# Mutating an antibody Fv against PTS sugar transporter subunit IIB

The target is PTS sugar transporter subunit IIB from Bacillales.

Target sequence: MNILLCCSAGMSTSLLVNKMEKAASEEGVNAKIQAVATTEVRNHINDVDVVLLGPQVRYLLNDIRKIGDEKGVPVDTINPMHYGSCNGKEVLKAAIQLIGK

Starting Fv, numbered sequentially along each chain: VH: QVQLVQSGAEVKKPGASVKVSCKAFGYTFTDDGIHWVRQAPGQGLEWVGWIDPYYGYTNYAQKFQGRVTMTRDTSISTAYMELSRLRSDDTAVYYCARLDYETFALDIWGQGTMVTVSS VL: DIQMTQSPSSVSASVGDRVTIACRASESIGNALNWYQQRPGKAPQLLIYAASNLHSGVPSRFSGSGSGTDFTLTINSLQPEDFATYYCQQGSDGTYTFGGGTKLEIK

Co-folded model of the target and the binder:
Amino acid sequence: MNILLCCSAGMSTSLLVNKMEKAASEEGVNAKIQAVATTEVRNHINDVDVVLLGPQVRYLLNDIRKIGDEKGVPVDTINPMHYGSCNGKEVLKAAIQLIGK
Amino acid sequence: QVQLVQSGAEVKKPGASVKVSCKAFGYTFTDDGIHWVRQAPGQGLEWVGWIDPYYGYTNYAQKFQGRVTMTRDTSISTAYMELSRLRSDDTAVYYCARLDYETFALDIWGQGTMVTVSS
Amino acid sequence: DIQMTQSPSSVSASVGDRVTIACRASESIGNALNWYQQRPGKAPQLLIYAASNLHSGVPSRFSGSGSGTDFTLTINSLQPEDFATYYCQQGSDGTYTFGGGTKLEIK
Repeated sequence: MNILLCCSAGMSTSLLVNKMEKAASEEGVNAKIQAVATTEVRNHINDVDVVLLGPQVRYLLNDIRKIGDEKGVPVDTINPMHYGSCNGKEVLKAAIQLIGK
Repeated sequence: QVQLVQSGAEVKKPGASVKVSCKAFGYTFTDDGIHWVRQAPGQGLEWVGWIDPYYGYTNYAQKFQGRVTMTRDTSISTAYMELSRLRSDDTAVYYCARLDYETFALDIWGQGTMVTVSS
Repeated sequence: DIQMTQSPSSVSASVGDRVTIACRASESIGNALNWYQQRPGKAPQLLIYAASNLHSGVPSRFSGSGSGTDFTLTINSLQPEDFATYYCQQGSDGTYTFGGGTKLEIK
């Protein structure tokens, strides 16, 4: 499964990606996780199964959902309590739940 | 301009409940978190819990699990904390504070609400 | 829950002094450590976030350092308005626990 994160750039985003990759490995889930700027979503939308937005870009949810709806890709926001603690396991779980709908 | 304004002081008997309100001004209420922190007279700060106003997600300190409920009404930019089964050691000033999702720090604090629990 | 230990519990110093306040976490919290100032009769105010970043409007005589488990707040050239209680606070595990506070008294 291919997971796209749209977050503010920085160390927190890279750490969250790494922790999600670790959680996927520990659970035997084949997941590719990458983070991009919100302006790059159209370039990746054909190649991903889900898009998750960081708390800082939550105001773009409706705009990004329009892009996702064109390709049947679910889009939602990351729980700020999981983002702030870099809880890769819970963020991965949320991505899987969105894909399985 | 950015501020949190809390409801007035409360006097309660043991066993009662209290509901404190926290109204946000000058920013988009659903963009950031709301925390509740209390301070007993002459003592330090104690974290009670947190609500994300956008989705209503909550997280409570273990000490308050089962006695505290945090809610919000986004139509009036207001958060609430309800504490039940009050006892004398719940006497404190209760603060609400905004968690800024850019920094994950409590950057705006309400004025505090004194809750006194006495028989 | 992560335990936060502050030391000293109080300190007495003169205007112009350098004061250092320590905060220790029971487990690593990375840089998820904030500092607050509370003047008597007032709500707390944010000083420093993410261990070392000054909040907007905070005087440059305040600085924070540390990572992992050991953190410090330093006040250079202490001023009369710095008479207050100082709290550290961790936010690394989805809970937000405070240290016990350090009361700074000015001689």

Every structure and every change in binding described here is a computational prediction, unconfirmed by measurement.

## CDR-H2, CDR-H3 and their light-chain neighbours

Would heavy-chain Y55N with light-chain S92K make the modelled complex more or less stable? Tyr55, in CDR-H2, hydrogen-bonds to the target's Asp76 and Thr77, while Ser92, in CDR-L3, only grazes target Ser85.

Far less stable, by prediction, and the starting design remains the incumbent. The variant cannot be placed reliably on the target. Asparagine may be too short to reach tyrosine's partners, but the long, charged lysine could equally be responsible.

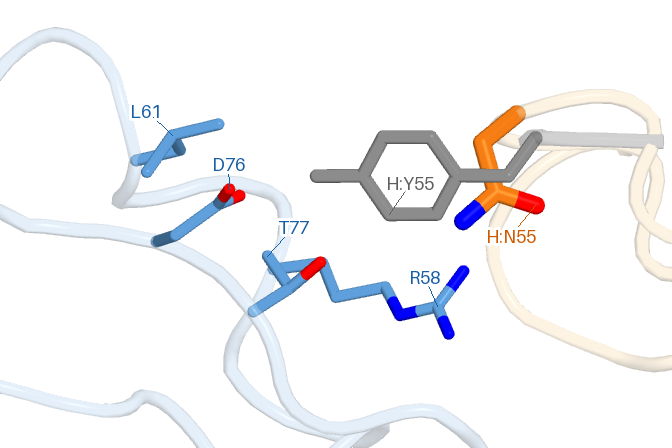
Heavy-chain Y55N near target Arg58, Leu61, Asp76 and Thr77, with the old side chain gray, the new one orange and target residues blue. In every panel, a dashed line is a polar contact in that particular model; the description keeps to bonds found in a majority of the models.

Does pairing heavy-chain E102D and F104L, both in CDR-H3, weaken computed binding? Glu102 rests against the target's Gln56, and Phe104 against its Tyr83 and Gly84.

No, predicted binding is stronger, and this variant becomes the incumbent. Asp102 hydrogen-bonds to target Ser8 and Gln56 and adds backbone hydrogen bonds with Met11 and Ser12. Leu104 keeps the old contacts and also reaches target Ser12 and Cys86. Nearby, heavy-chain Trp50 and Leu99 meet target Gly84, and heavy-chain Tyr55 gains a contact with target Pro80 as heavy-chain Tyr101 loses one. The smaller side chains probably let the loop settle closer, though neither can be credited alone.

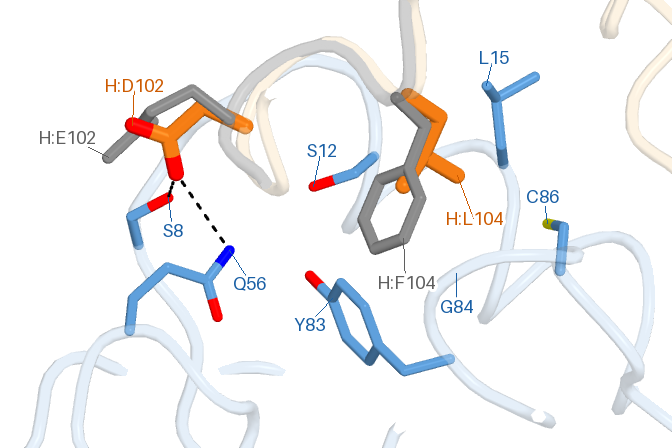
Heavy-chain E102D and F104L, with the old binder laid onto the new pose, among target residues including Ser8, Ser12, Gln56 and Tyr83.

After heavy-chain Y57M and light-chain G94W, is the Fv predicted to bind more or less avidly? Tyr57 of CDR-H2 lies across target Asn79, Pro80 and Met81, and the backbone of Gly94 in CDR-L3 hydrogen-bonds to target Ser85.

Less avidly, the computation suggests, so both mutations are dropped. Met57 keeps target Pro80 and Met81 but loses Asn79. Trp94 trades the hydrogen bond for contacts with target His82 and Glu90, and light-chain Tyr96 stops packing against target Ser85. The new contacts apparently fail to repay the lost ones.

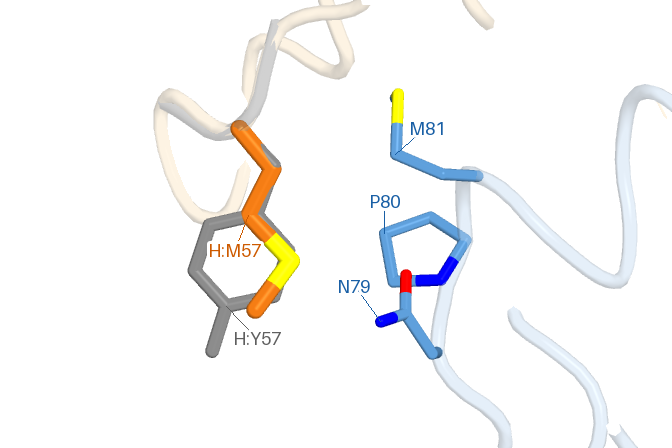
Heavy-chain Y57M beside target Asn79, Pro80 and Met81.

What happens to the complex's predicted stability with heavy-chain Y54S and T103V? Tyr54 of CDR-H2 leans on the target's Arg58, and Thr103 of CDR-H3 just brushes its Ser12.

Computed stability falls sharply, and the incumbent stays. Ser54 hydrogen-bonds to the arginine, and Val103 still makes only slight contact. Heavy-chain Tyr101 loses its backbone hydrogen bond to target Gln56, and light-chain Ala50 comes off target Met11. A small hydroxyl may be a poor substitute for a ring lying against arginine, although the valine could also disturb its loop.

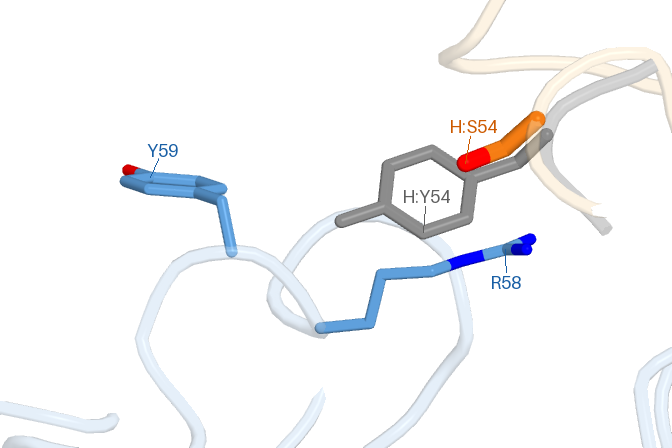
Heavy-chain Y54S beside target Arg58 and Tyr59.

Is a variant with heavy-chain D102W and light-chain A32R expected to be a poorer binder than the incumbent? Asp102 holds the hydrogen bonds to target Ser8, Met11, Ser12 and Gln56, whereas Ala32 in CDR-L1 has no lasting contact.

Yes, it is predicted to be much poorer and is discarded, with no dependable pose to inspect. Tryptophan probably cannot fit the snug polar site that suits aspartate, and the arginine may add trouble of its own.

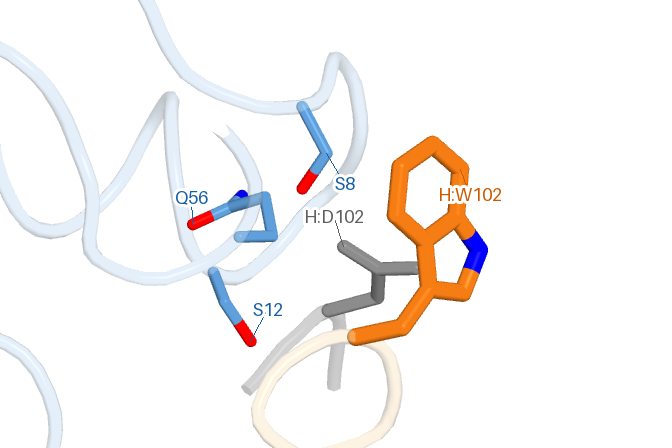
Heavy-chain D102W with target Ser8, Ser12 and Gln56.

## CDR-L1 and CDR-H1 at the rim

Does light-chain G30D make modelled binding more or less avid? Gly30, in CDR-L1, is only just within reach of the target's Lys19.

Apparently neither: predicted binding looks unchanged, and the mutation is not kept. Asp30 does lie against the lysine and form a salt bridge with it. At the rim of an interface, such a pair may gain little over the interactions both charges already have with water.

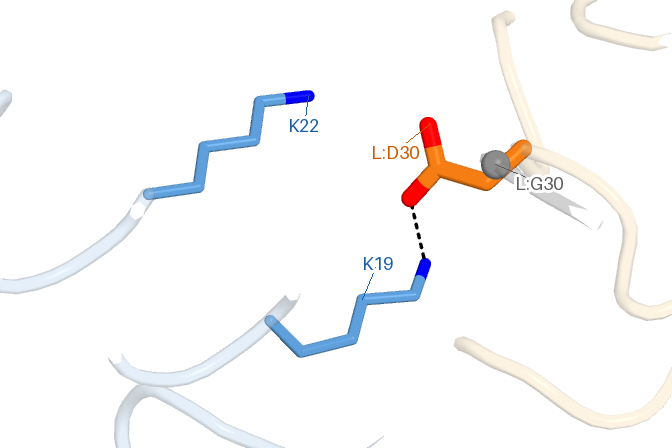
Light-chain G30D near target Lys19 and Lys22.

If heavy-chain D31Y goes in, is the complex expected to be more or less stable? Asp31, in CDR-H1, makes glancing contact with target Arg58.

The modelled complex is less stable, so aspartate stays. Tyr31 engages the arginine no better, and heavy-chain Tyr101 loses its backbone hydrogen bond to target Gln56. These contacts do not clearly explain the decline.

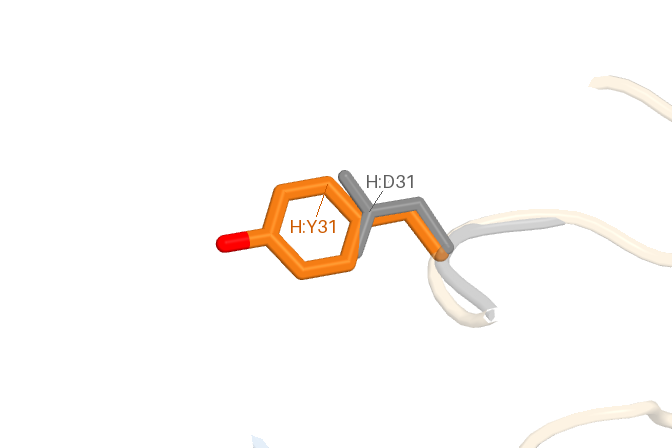
Heavy-chain D31Y, with no target residue close enough to draw.

Is it true that light-chain N31K weakens computed binding? Asn31, in CDR-L1, only skims the target's Leu15.

No, binding is predicted to strengthen, and Lys31 joins the incumbent. It touches that leucine as lightly as asparagine does, so the contacts leave the gain unexplained. A longer-range effect of the added charge is one possibility.

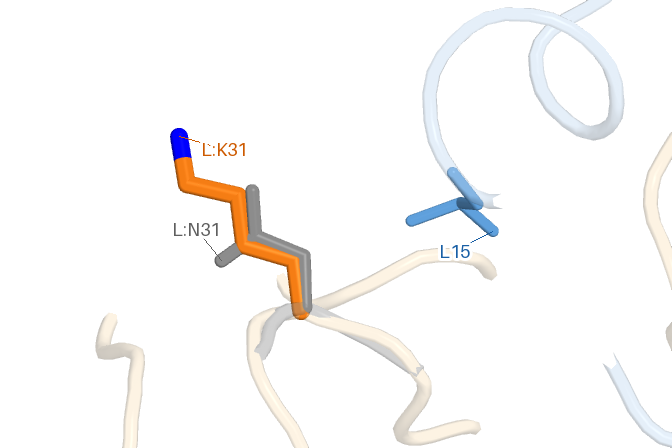
Light-chain N31K beside target Leu15.

## The heavy-chain loops around target Gln56, Arg58 and Tyr83

With heavy-chain D31M and Y55W, is the Fv expected to hold on more or less tightly? Asp31 grazes target Arg58, while Tyr55 now sits against the target's Arg58 and Pro80 and hydrogen-bonds to its Thr77.

About as tightly, by computation, so this step leaves the incumbent in place. Met31 brushes target Gln56, and Trp55 packs against tyrosine's partners without the hydrogen bond. Heavy-chain Thr30 loses its backbone bond to target Arg58, and heavy-chain Tyr57 loses target Asn79. Read alongside Y55N, this hints that a large ring matters more here than a hydroxyl, though neither mutation is tested alone.

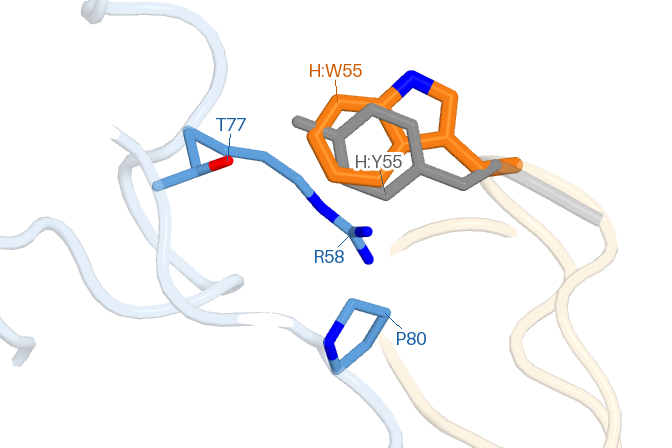
Heavy-chain Y55W with target Arg58, Thr77 and Pro80.

Would heavy-chain Y101T and L104Q stabilize or destabilize the modelled complex? In CDR-H3, Tyr101 nestles against target Pro55, Gln56, Tyr83 and Gly84, with backbone hydrogen bonds to Ser12 and Gln56. Leu104 touches target Ser12, Tyr83, Gly84 and Cys86.

They are predicted to destabilize it greatly and are dropped. No trustworthy pose emerges. Threonine lacks the ring's reach and glutamine is polar where leucine is greasy, so together they probably strip away much of the loop's packing.

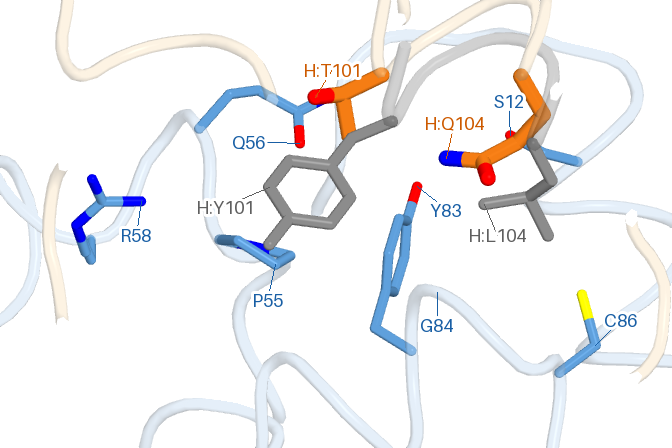
Heavy-chain Y101T and L104Q among target residues including Pro55, Gln56, Tyr83 and Cys86.

Does computed binding suffer with heavy-chain Y54E and Y101F? Tyr54 rests on target Arg58, and Tyr101 fills the site lined by target Pro55, Gln56, Tyr83 and Gly84.

Yes, predicted binding is far weaker, the pose is uncertain, and the incumbent stands. Glutamate could in principle pair with arginine, but like the earlier serine it removes the ring at position 54. That is a plausible common cause, although the missing hydroxyl at 101 cannot be ruled out.

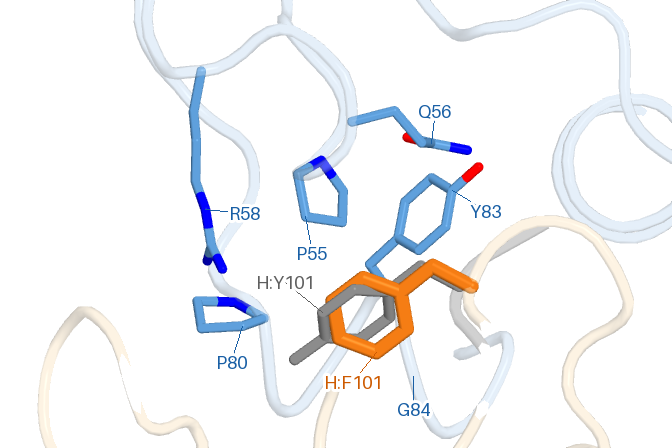
Heavy-chain Y101F, with the variant laid onto the earlier design's pose, near target residues including Pro55, Gln56 and Tyr83.

After heavy-chain L106F, is modelled binding more or less avid? Leu106 belongs to CDR-H3 but makes no consistent contact with the target.

Less avid, it seems from the prediction, and leucine stays. Phe106 also lacks a steady contact, yet heavy-chain Tyr101 loses its backbone hydrogen bond to target Gln56. The effect is presumably indirect, with the bulkier ring altering how the loop is supported.

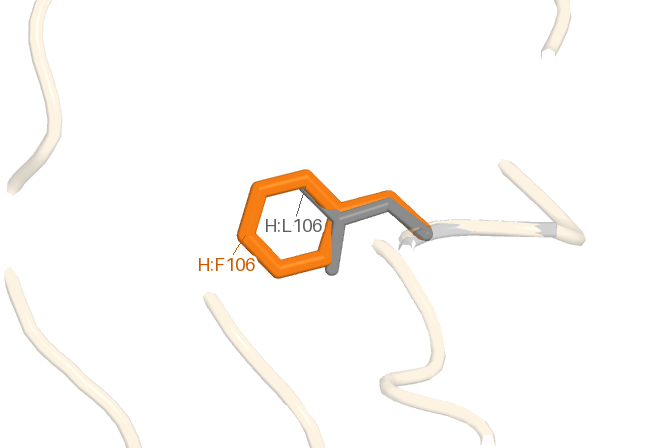
Heavy-chain L106F, with no target residue near enough to be shown.

How stable is the modelled complex with heavy-chain L104D and light-chain S92N? Leu104 fits against target Ser12, Tyr83, Gly84 and Cys86, while Ser92 lightly touches target Lys19 and Ser85.

It is expected to be far less stable, with no reliable pose, and neither mutation is kept. Burying aspartate's charge where leucine packs would probably be costly, which agrees with the glutamine result. However, both variants that alter Ser92 also fare badly, so the cause remains open.

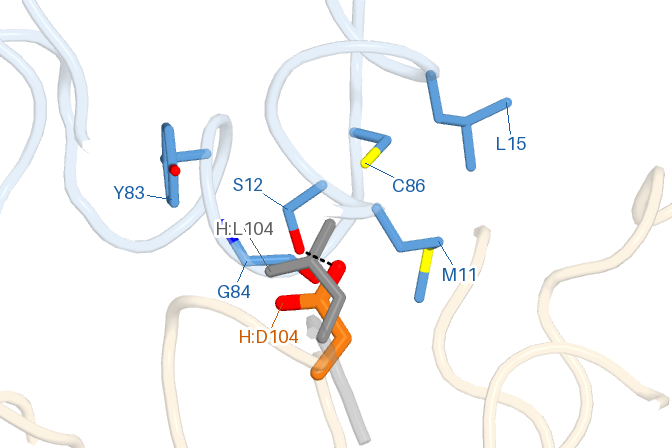
Heavy-chain L104D among target residues including Ser12, Tyr83, Gly84 and Cys86.

## The light-chain edge and CDR-H2

Does light-chain G30D hurt computed binding now that Lys31 is its neighbour? In this incumbent, Gly30 has no persistent target contact.

No, predicted binding is comparable, and glycine stays. Asp30 merely grazes target Asn18 and Lys19. With or without a salt bridge, aspartate seems to add little here.

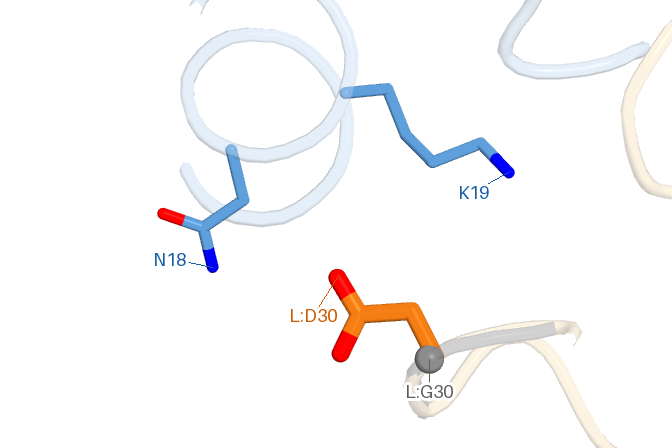
Light-chain G30D near target Asn18 and Lys19.

With heavy-chain D32Y and light-chain A50V, is the Fv expected to bind more or less avidly? Asp32, in CDR-H1, has no regular partner on the target, and Ala50, in CDR-L2, sits against target Met11 and Leu15.

More avidly, by prediction, and both enter the incumbent. Val50 has the same partners as alanine, and Tyr32 still has none. Heavy-chain Asp102 gains contact with target Gly10, while heavy-chain Leu99 loses target Gly84 and light-chain Tyr49 loses target Met11. Valine may fill the hydrophobic patch better, but the tyrosine could help indirectly. Heavy-chain Tyr101 also loses its backbone bond to target Gln56, so that loss alone is a doubtful explanation for earlier declines.

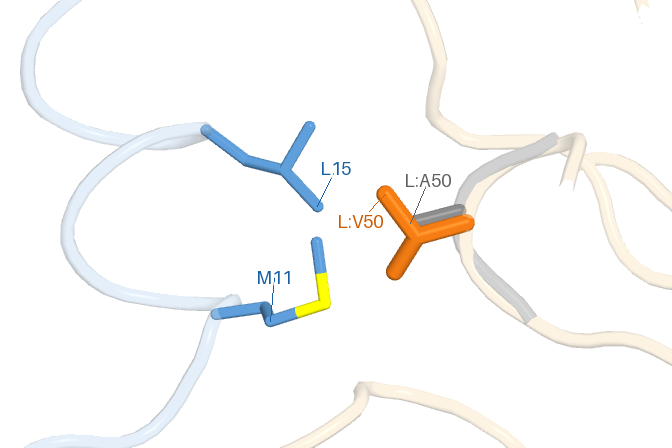
Light-chain A50V beside target Met11 and Leu15.

Would heavy-chain D52L leave the modelled complex more or less stable? Asp52, in CDR-H2, forms a salt bridge with the target's Arg58 and touches its Pro80.

Much less stable in the computation, with no convincing pose, so aspartate stays. Leucine is similarly branched but uncharged, and probably leaves the arginine enclosed in the interface without a counter-charge.

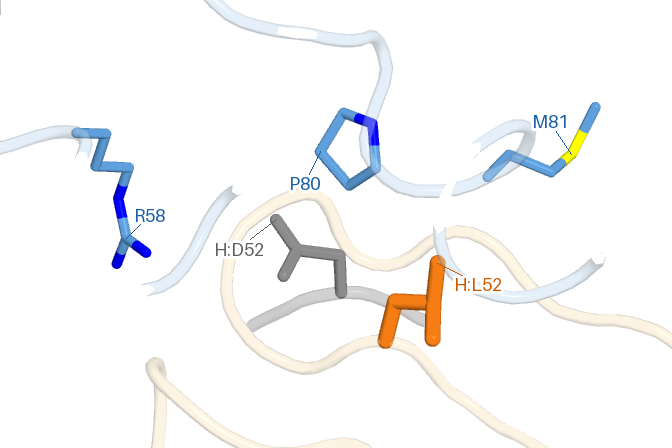
Heavy-chain D52L with target Arg58, Pro80 and Met81.

## The whole interface

The best design overall carries heavy-chain D32Y, E102D and F104L with light-chain N31K and A50V. It is predicted to bind far better than the start, and its interface is modelled with confidence.

Final sequence: VH: QVQLVQSGAEVKKPGASVKVSCKAFGYTFTDYGIHWVRQAPGQGLEWVGWIDPYYGYTNYAQKFQGRVTMTRDTSISTAYMELSRLRSDDTAVYYCARLDYDTLALDIWGQGTMVTVSS VL: DIQMTQSPSSVSASVGDRVTIACRASESIGKALNWYQQRPGKAPQLLIYVASNLHSGVPSRFSGSGSGTDFTLTINSLQPEDFATYYCQQGSDGTYTFGGGTKLEIK

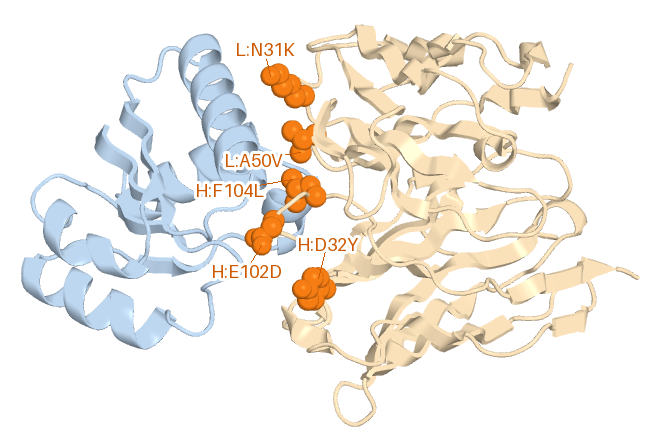
The whole final complex, with the target pale blue, the binder pale orange and side chains that differ from the start as orange spheres.

Around target Arg58 and Pro80, the predictions favor an acid flanked by aromatic rings: heavy-chain Asp52 for the salt bridge, with Trp50, Tyr54, Tyr55 and Tyr57 providing the packing. Tryptophan appears tolerable at 55. In CDR-H3, they favor Tyr101 against target Pro55 and Tyr83, a short Asp102 bonding to target Ser8, Ser12 and Gln56, and a hydrophobic Leu104 beside target Gly84 and Cys86.

On the light chain, the favored design sets a small hydrophobic Val50 against target Met11 and Leu15 and carries lysine at 31. Its Ser92, Asp93, Gly94 and Tyr96 supply polar contacts to target Lys19, Gly84 and Ser85.

The predictions argue against removing the charge at heavy-chain 52, or placing tyrosine at heavy-chain 31 or phenylalanine at 106. Less certainly, because the evidence comes from paired mutations, they discourage removing the CDR-H2 rings, replacing heavy-chain Tyr101, making heavy-chain 104 polar, or enlarging heavy-chain 102 or light-chain 92 and 94.